The target is a sigma-70 region domain containing protein from a viral metagenome.

Target sequence: MHHVRYNTVMDISACCKYITRHTKKVCRRLHVKDWEDAAQDACLSMWDEWQRRNVDKRLLRIIAFRCSVDALRVELGCNRPKVFGASLLELHGLRSDVKGSEEVAEVEDLLDFVSFRLSGRSRAIFEAMRHGCTSGEMSCALNIQEKTLWVHVQTMLQSAREILLASR

Starting binder sequence: MSERLRELRAEVRALLAPQLAEFRSGDGGEQTGRELLVYFVRDVLLERLERRERRRRRRRRRRRRRRR

The predicted pose of the binder on its target:
């Protein structure tokens, strides 16, 4: 079953204003000089998410933090090539049994299915991991101590497992 | 069917285990969290298929006993 839900909680203009202000705050904390490019990237990422699912302030903070870190890496000259999940799946042989864009869409639908049914901290952790946040980045973005983060990740994974096993 | 399903799940779990360890220790790269989720989802879906296969075998055994 495919279900697409657009954001009905906040309008797009409010999301743009919020993510722009938050990205500026994060960039200032990280000493990123060109926060405006990061904020523009965050808005574009938010727009892509807004078309697929409900967007809340926690997701906006995750996106803003990720874009700010990317901007810092560019300023420091530490911009490494990203390793995309599709490329890793091909290296591990999983993609060879899966048709290209159709299977990517099926995985995204399943992740959306799980995300829609998670709530609170578990949903925020799920989405942060989905958007490529490292454990350190999640700790910072979600204000969770690194020492306890693993417990919260395990709680989220157990909830996701129950969601997936209960689906028919 | 069940032998192939077991083998496929073992392959997925072998990919999942190092992702969990890297994520827990903080040694993973930018994509470790996303890949962990993808492998985790696939492992659970394969478990769901195993459960369906076990239920199908139990139903077949019940039919055979009734016919005797």

All structures and binding outcomes described here are computed predictions, not measurements.

## Variant 1: L15K+L36R

Following the binder mutations L15K+L36R, the design is predicted to bind far more weakly. L15 has no stable target contact, whereas L36 rests against target M129 and L157. The variant cannot be placed reliably, so its contacts are unknown. Introducing a charge beside those two hydrophobic residues is a plausible cause.

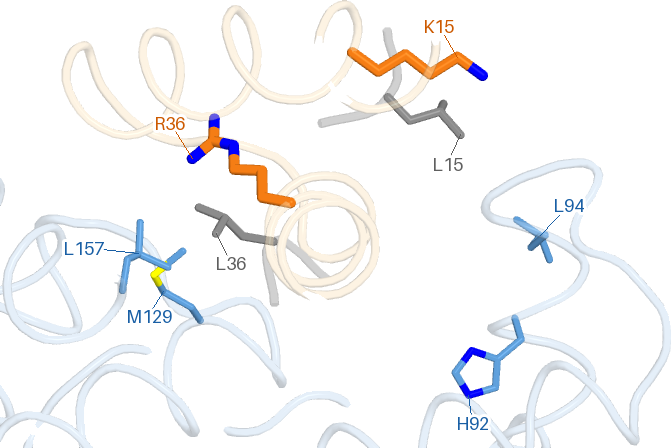
L36R and L15K near target M129 and L157, with old side chains in gray, new ones in orange and target residues in blue. The close-ups each come from a single predicted structure, whose polar contacts are dashed; only those that persist from model to model count as bonds in the text.

## Variant 2: G28Q+F40Q

Incorporating G28Q+F40Q reduces predicted affinity. The binder shifts, and Q28 hydrogen-bonds to target S135 in a loop position where glycine only grazed T134. However, F40 lies against target L157, A160 and R161, while Q40 only brushes L157 and R161. Lost hydrophobic contact may outweigh the new bonds.

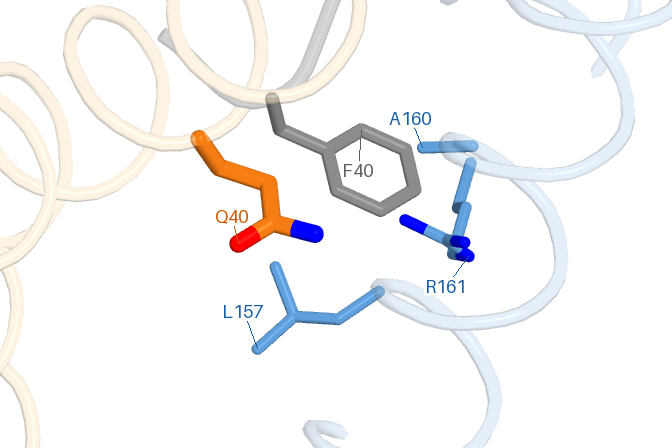
F40Q with target L157, A160 and R161.

## Variant 3: L20R+Y39R

Turning to L20R+Y39R, the pair severely hurts predicted binding. Binder position 39 makes no lasting contact with either side chain. L20 sits against target W150, but R20 does not, and in the altered pose binder R24 leaves W150 too. This suggests that the tryptophan is an important anchor for the first helix.

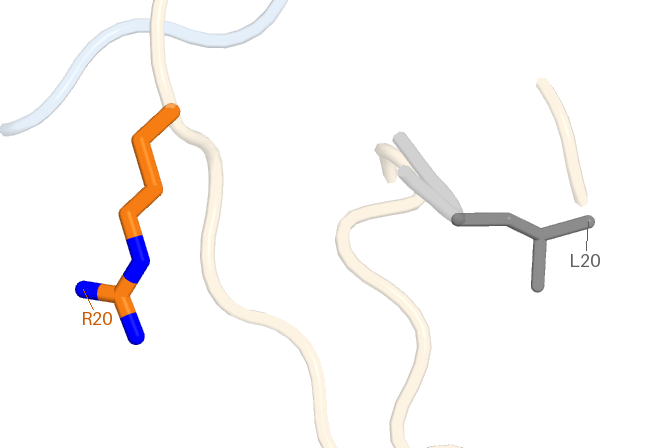
L20R, with the old binder laid onto the new pose and no target residue close enough to draw.

## Variant 4: M1L

With M1L, predicted binding is essentially unaffected. Neither N-terminal residue engages the target. The pose moves, bringing binder R48 against target L165 and breaking the salt bridge from binder R42 to target E103, with no evident net cost. The starting design remains the baseline.

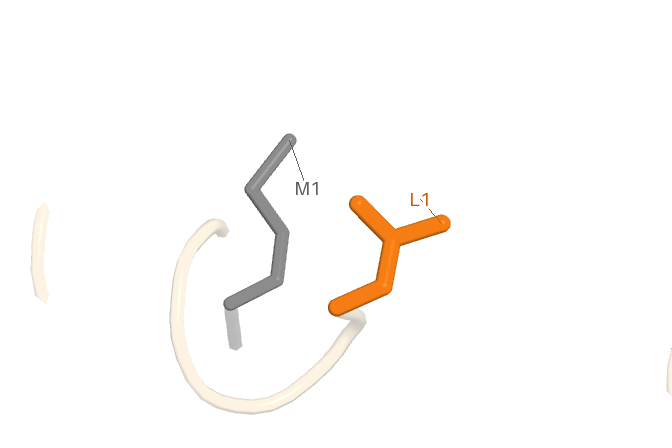
M1L, with no target residue close enough to draw.

## Variant 5: G29S+V44Y

The result for G29S+V44Y is much poorer predicted binding. G29 only skims target T134, while V44 nestles among target R161, L164 and L165. No dependable binding arrangement emerges for the variant. Tyrosine may be too large for the valine's site, although the loop mutation could also contribute.

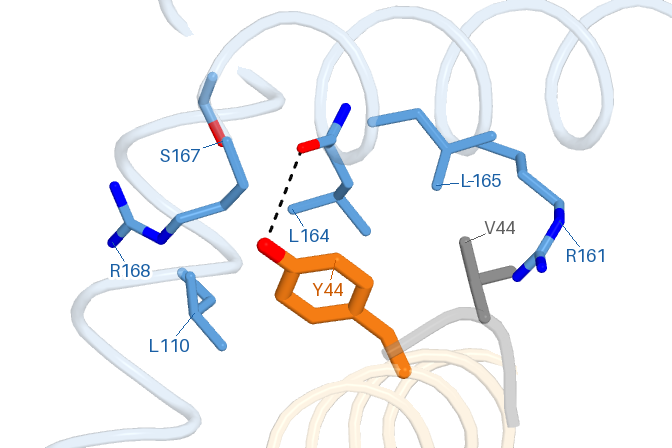
V44Y with target L110, R161, L164 and L165.

## Variant 6: V41I

Following V41I, the binder is predicted to bind more strongly. V41 contacts target L110 and L164; I41 keeps L164 and reaches V114 in place of L110. As the binder resettles, its L37 gains target M156 and its F40 loses A160. The extra carbon probably fills this hydrophobic site better while retaining valine's branched shape. This variant becomes the baseline.

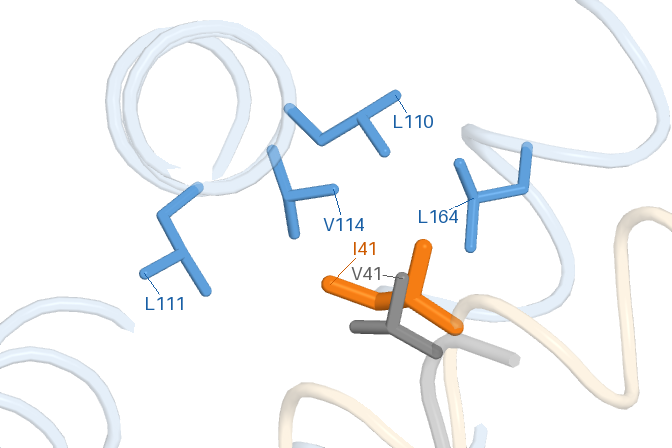
V41I with target L110, L111, V114 and L164.

## Variant 7: F23M+R34Y

Incorporating F23M+R34Y boosts predicted affinity. F23 contacts target M129, T134, S135 and M138, whereas the more flexible M23 lies against M138, W150 and V153. Binder G28 also gains backbone hydrogen bonds to target S135.

R34 forms a salt bridge with target E108 but sits near the like-charged R130. Y34 hydrogen-bonds to E108, contacts L111 and R130, and keeps the backbone bond to M129. Better hydrophobic fit or relief of repulsion could explain the gain. Both mutations join V41I in the baseline.

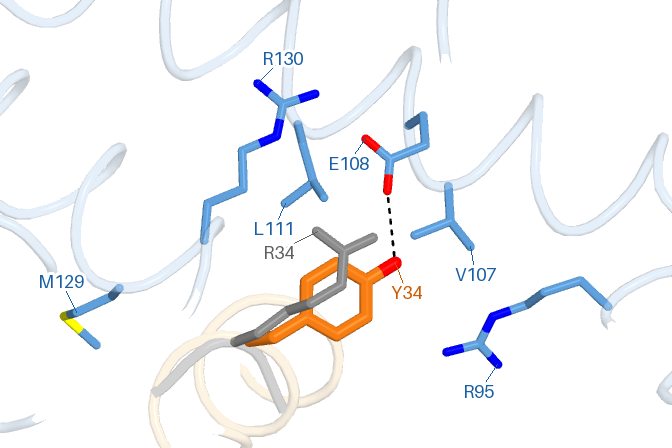
R34Y with target E108, L111, M129 and R130, the old binder laid onto the new pose.

## Variant 8: L15K+R48I

As for L15K+R48I, the pair leaves predicted binding about the same and is not retained. I48 preserves contact with target L165 and R168 but loses arginine's hydrogen bonds to L164 and S167, which therefore seem dispensable. Binder position 15 stays out of the interface. Its tolerance of lysine here points to L36R as the likelier problem in variant 1.

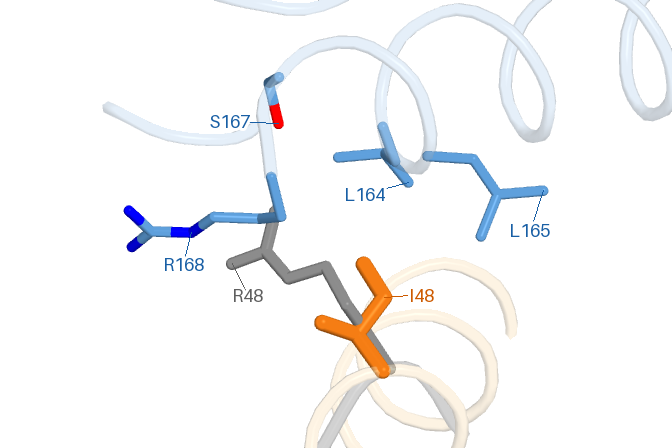
R48I with target L164, L165, S167 and R168.

## Variant 9: E30A+Y34R

In the case of E30A+Y34R, predicted binding is largely unaffected, and the baseline stands. Binder position 30 has only glancing contacts before and after. R34 gives up target L111 and restores both the E108 salt bridge and the proximity to R130. Because this reversion is tolerated, F23M may account for more of variant 7's gain.

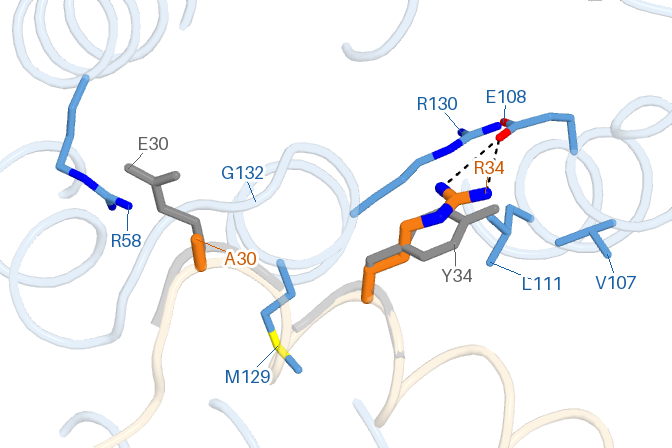
Y34R and E30A with target E108, L111, R130 and G132.

## Variant 10: E30A+L36I

The outcome for E30A+L36I is little change in predicted binding. A30 remains peripheral, near target G132 and T134. I36 contacts target M129 and L157 just as leucine does, suggesting that this patch accepts differently branched hydrophobic side chains. Neither mutation is kept.

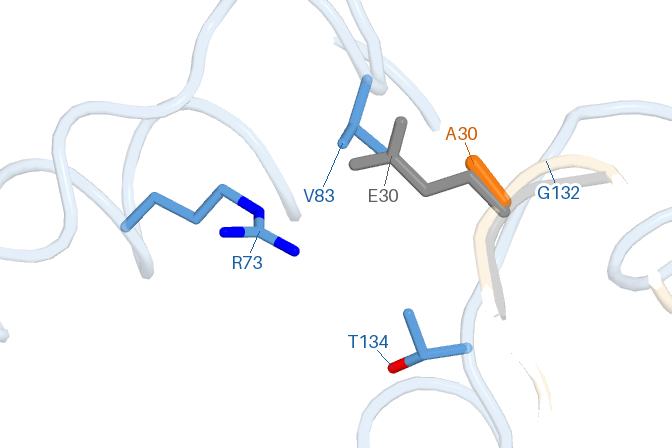
E30A with target R73, V83, G132 and T134.

## Variant 11: I41F+E47D

Following I41F+E47D, the binder is expected to bind much more weakly. In the baseline, I41 meets target L164 and E47 forms a salt bridge with target R161. The variant's placement is too uncertain to assign contacts. Phenylalanine may overfill the site, the shorter aspartate may fall short of R161, or both.

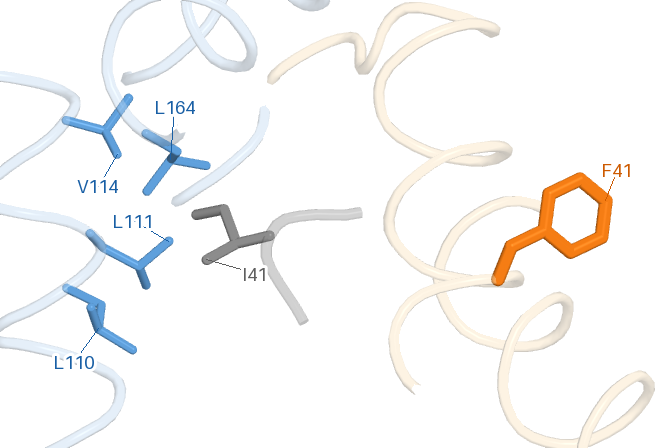
I41F with target L110, L111, V114 and L164, the variant laid onto the earlier design's pose.

## Variant 12: V44I

Incorporating V44I does not appreciably alter predicted affinity, and it is not adopted. Both side chains contact target R161, L164 and L165. The site apparently has room for another carbon but, unlike binder position 41, gains nothing from it.

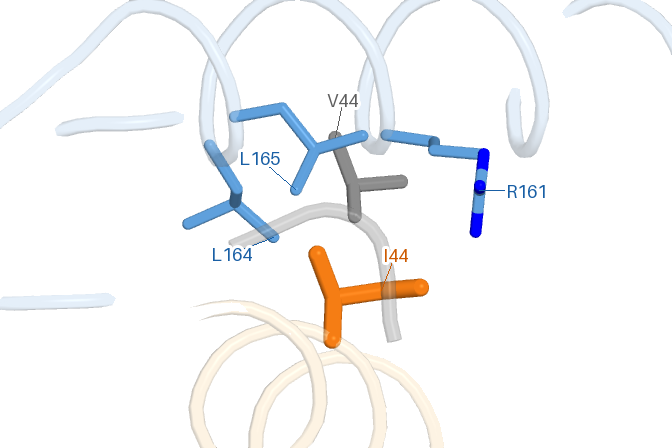
V44I with target R161, L164 and L165.

## Variant 13: R24P+Y34R

Considering R24P+Y34R, the pair greatly hurts predicted binding. R34 again pairs with target E108, while P24 loses arginine's contact with target W150. The binder moves, separating its M23 from target M138 and its G28 from S135. Since Y34R is tolerated in variant 9, proline is the likelier cause, perhaps by distorting the first helix.

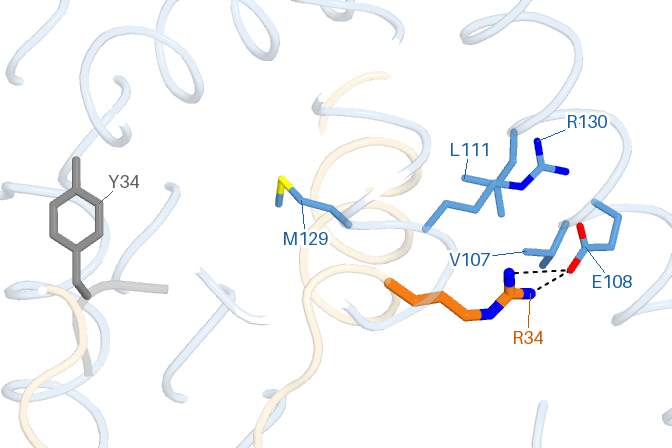
Y34R with target E108, L111, M129 and R130, the old binder laid onto the new pose.

## Variant 14: E30A

With E30A alone, predicted binding is effectively unaffected, and the baseline is unchanged. E30 brushes target R73, V83, G132 and T134; alanine brushes G132, C133 and T134. The glutamate seems to contribute little, so E30A is unlikely to be masking effects in variants 9 and 10.

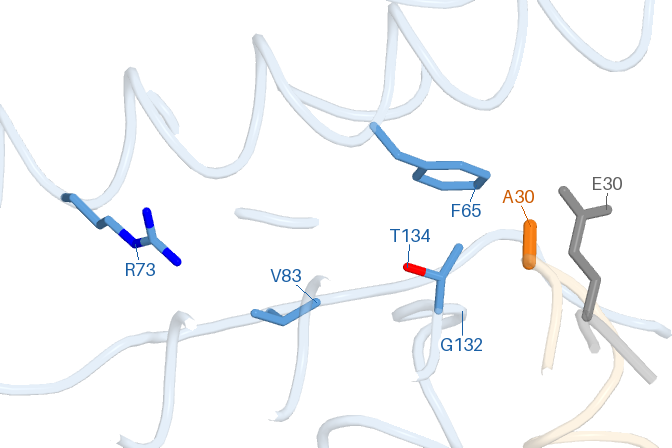
E30A with target R73, V83, G132 and T134.

## Variant 15: L20I+L36K

The net effect of L20I+L36K is far poorer predicted binding. I20 loses target W150, and K36 loses target L157 while only grazing M129. In the displaced pose, binder M23 also leaves M138, W150 and V153. Lysine probably suits the hydrophobic patch poorly, but altered branching at binder position 20 may matter as well.

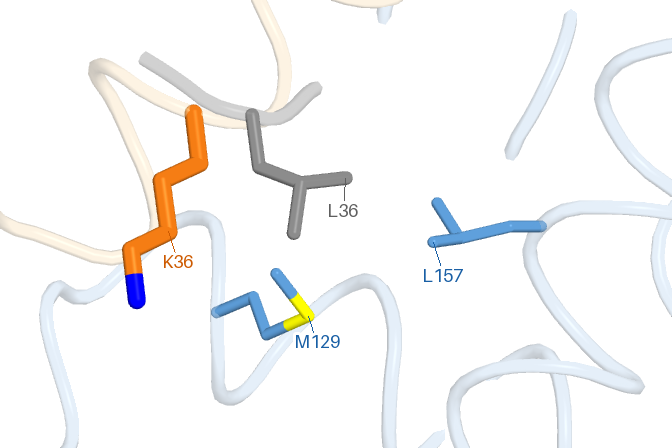
L36K with target M129 and L157.

## Variant 16: L20F+G26K

Following L20F+G26K, the binder is modelled as binding far more weakly. F20 keeps target W150 and adds L157, while K26 loses glycine's faint contact with target S135. The pose changes and binder G28 loses its bonds to S135. The larger ring may displace the helix, or the loop may need glycine's flexibility.

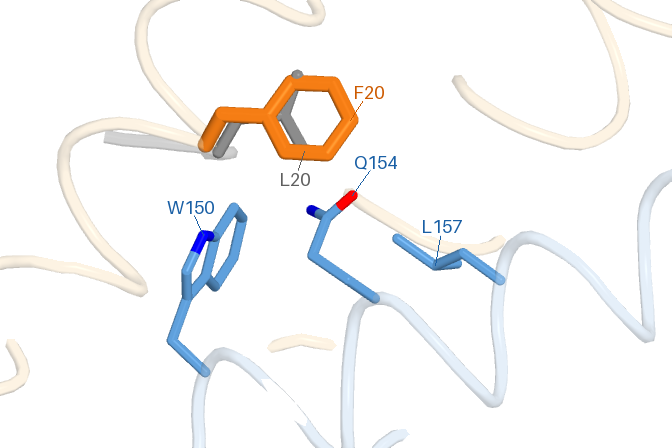
L20F with target W150, Q154 and L157, the old binder laid onto the new pose.

## Variant 17: F40W

Incorporating F40W leaves predicted affinity about level, so phenylalanine stays. W40 retains contact with target L157 and adds a hydrogen bond to its backbone, but gives up R161. Taken with variant 2, this suggests that a large hydrophobic surface matters more here than hydrogen-bonding ability.

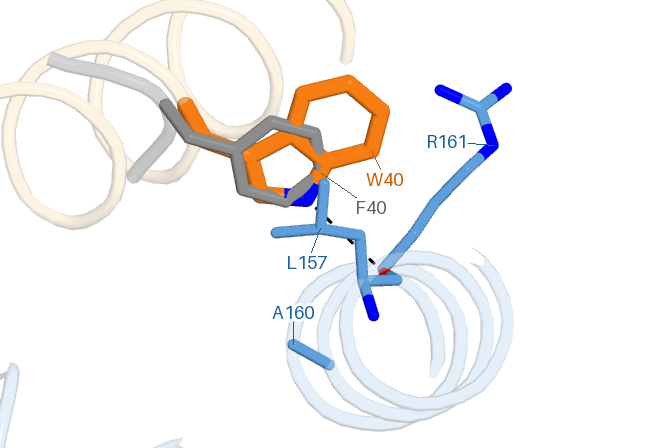
F40W with target L157, A160 and R161.

## Variant 18: G29Y

Turning to G29Y, the mutation hurts predicted binding. Glycine skims target C133 and T134, and tyrosine adds only marginal contact with S135 and M138. The binder shifts and its G28 loses the bonds to S135. A bulky residue may disturb the loop without finding a pocket of its own.

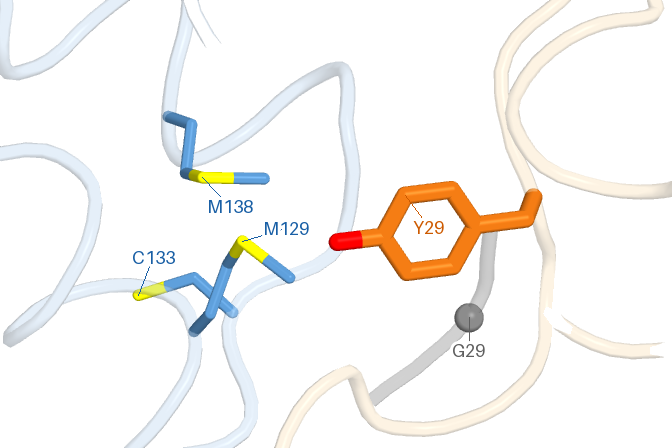
G29Y with target M129, C133 and M138, the old binder laid onto the new pose.

## Variant 19: L36V

For L36V, predicted binding is about the same, and the mutation is not kept. V36 preserves leucine's contacts with target M129 and L157. Binder M23 loses target M138, and binder G28 loses its bonds to S135. Those losses alone are therefore unlikely to explain variants 13, 16 and 18.

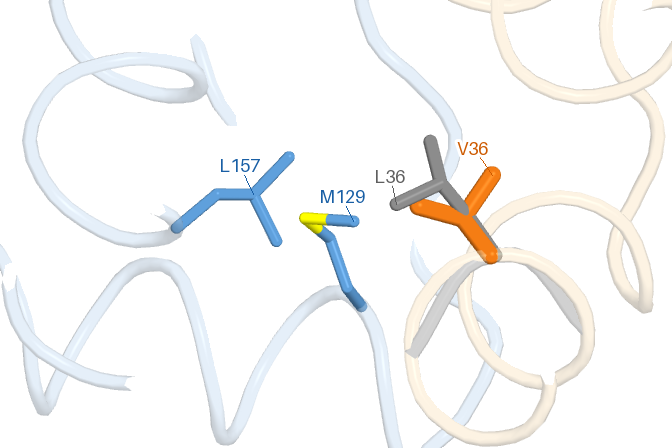
L36V with target M129 and L157.

## Final design and target preferences

The best design is variant 7, carrying F23M+R34Y+V41I. Its interface is modelled with confidence, and it is predicted to bind far more strongly than the starting design.

Final binder sequence: MSERLRELRAEVRALLAPQLAEMRSGDGGEQTGYELLVYFIRDVLLERLERRERRRRRRRRRRRRRRR

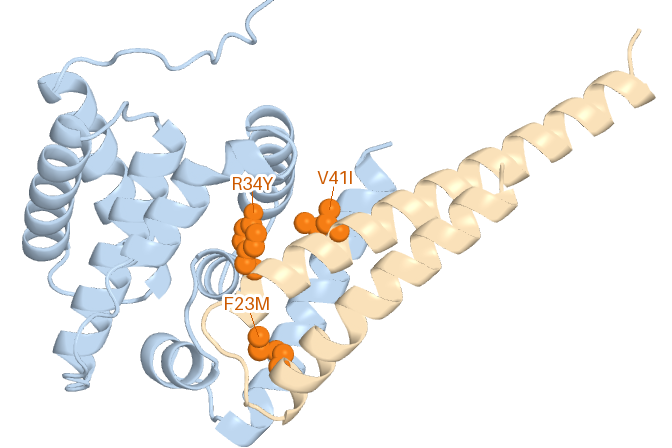
The final complex, with the target in pale blue, the binder in pale orange and side chains that differ from the start as orange spheres.

The predictions favor a closely fitted hydrophobic face on the binder's second helix. Position 36 accepts leucine, isoleucine or valine against target M129 and L157. Position 40 suits phenylalanine or tryptophan against L157, position 41 prefers isoleucine near L164, and position 44 takes valine or isoleucine beside L164 and L165. Binder L37, V38 and L45 complete this face but are untested. Around it, tyrosine or arginine at 34 engages target E108, binder E47 pairs with target R161, and position 48 tolerates losing its hydrogen bonds.

On the first helix, the predictions favor binder L20, M23 and R24 around target W150, followed by a loop that keeps its glycines. They argue against tyrosine at 29. On the less certain evidence of paired mutations, they also disfavor replacing L20, proline at 24, positive charge at 36, glutamine at 40 and aromatic rings at 41 or 44.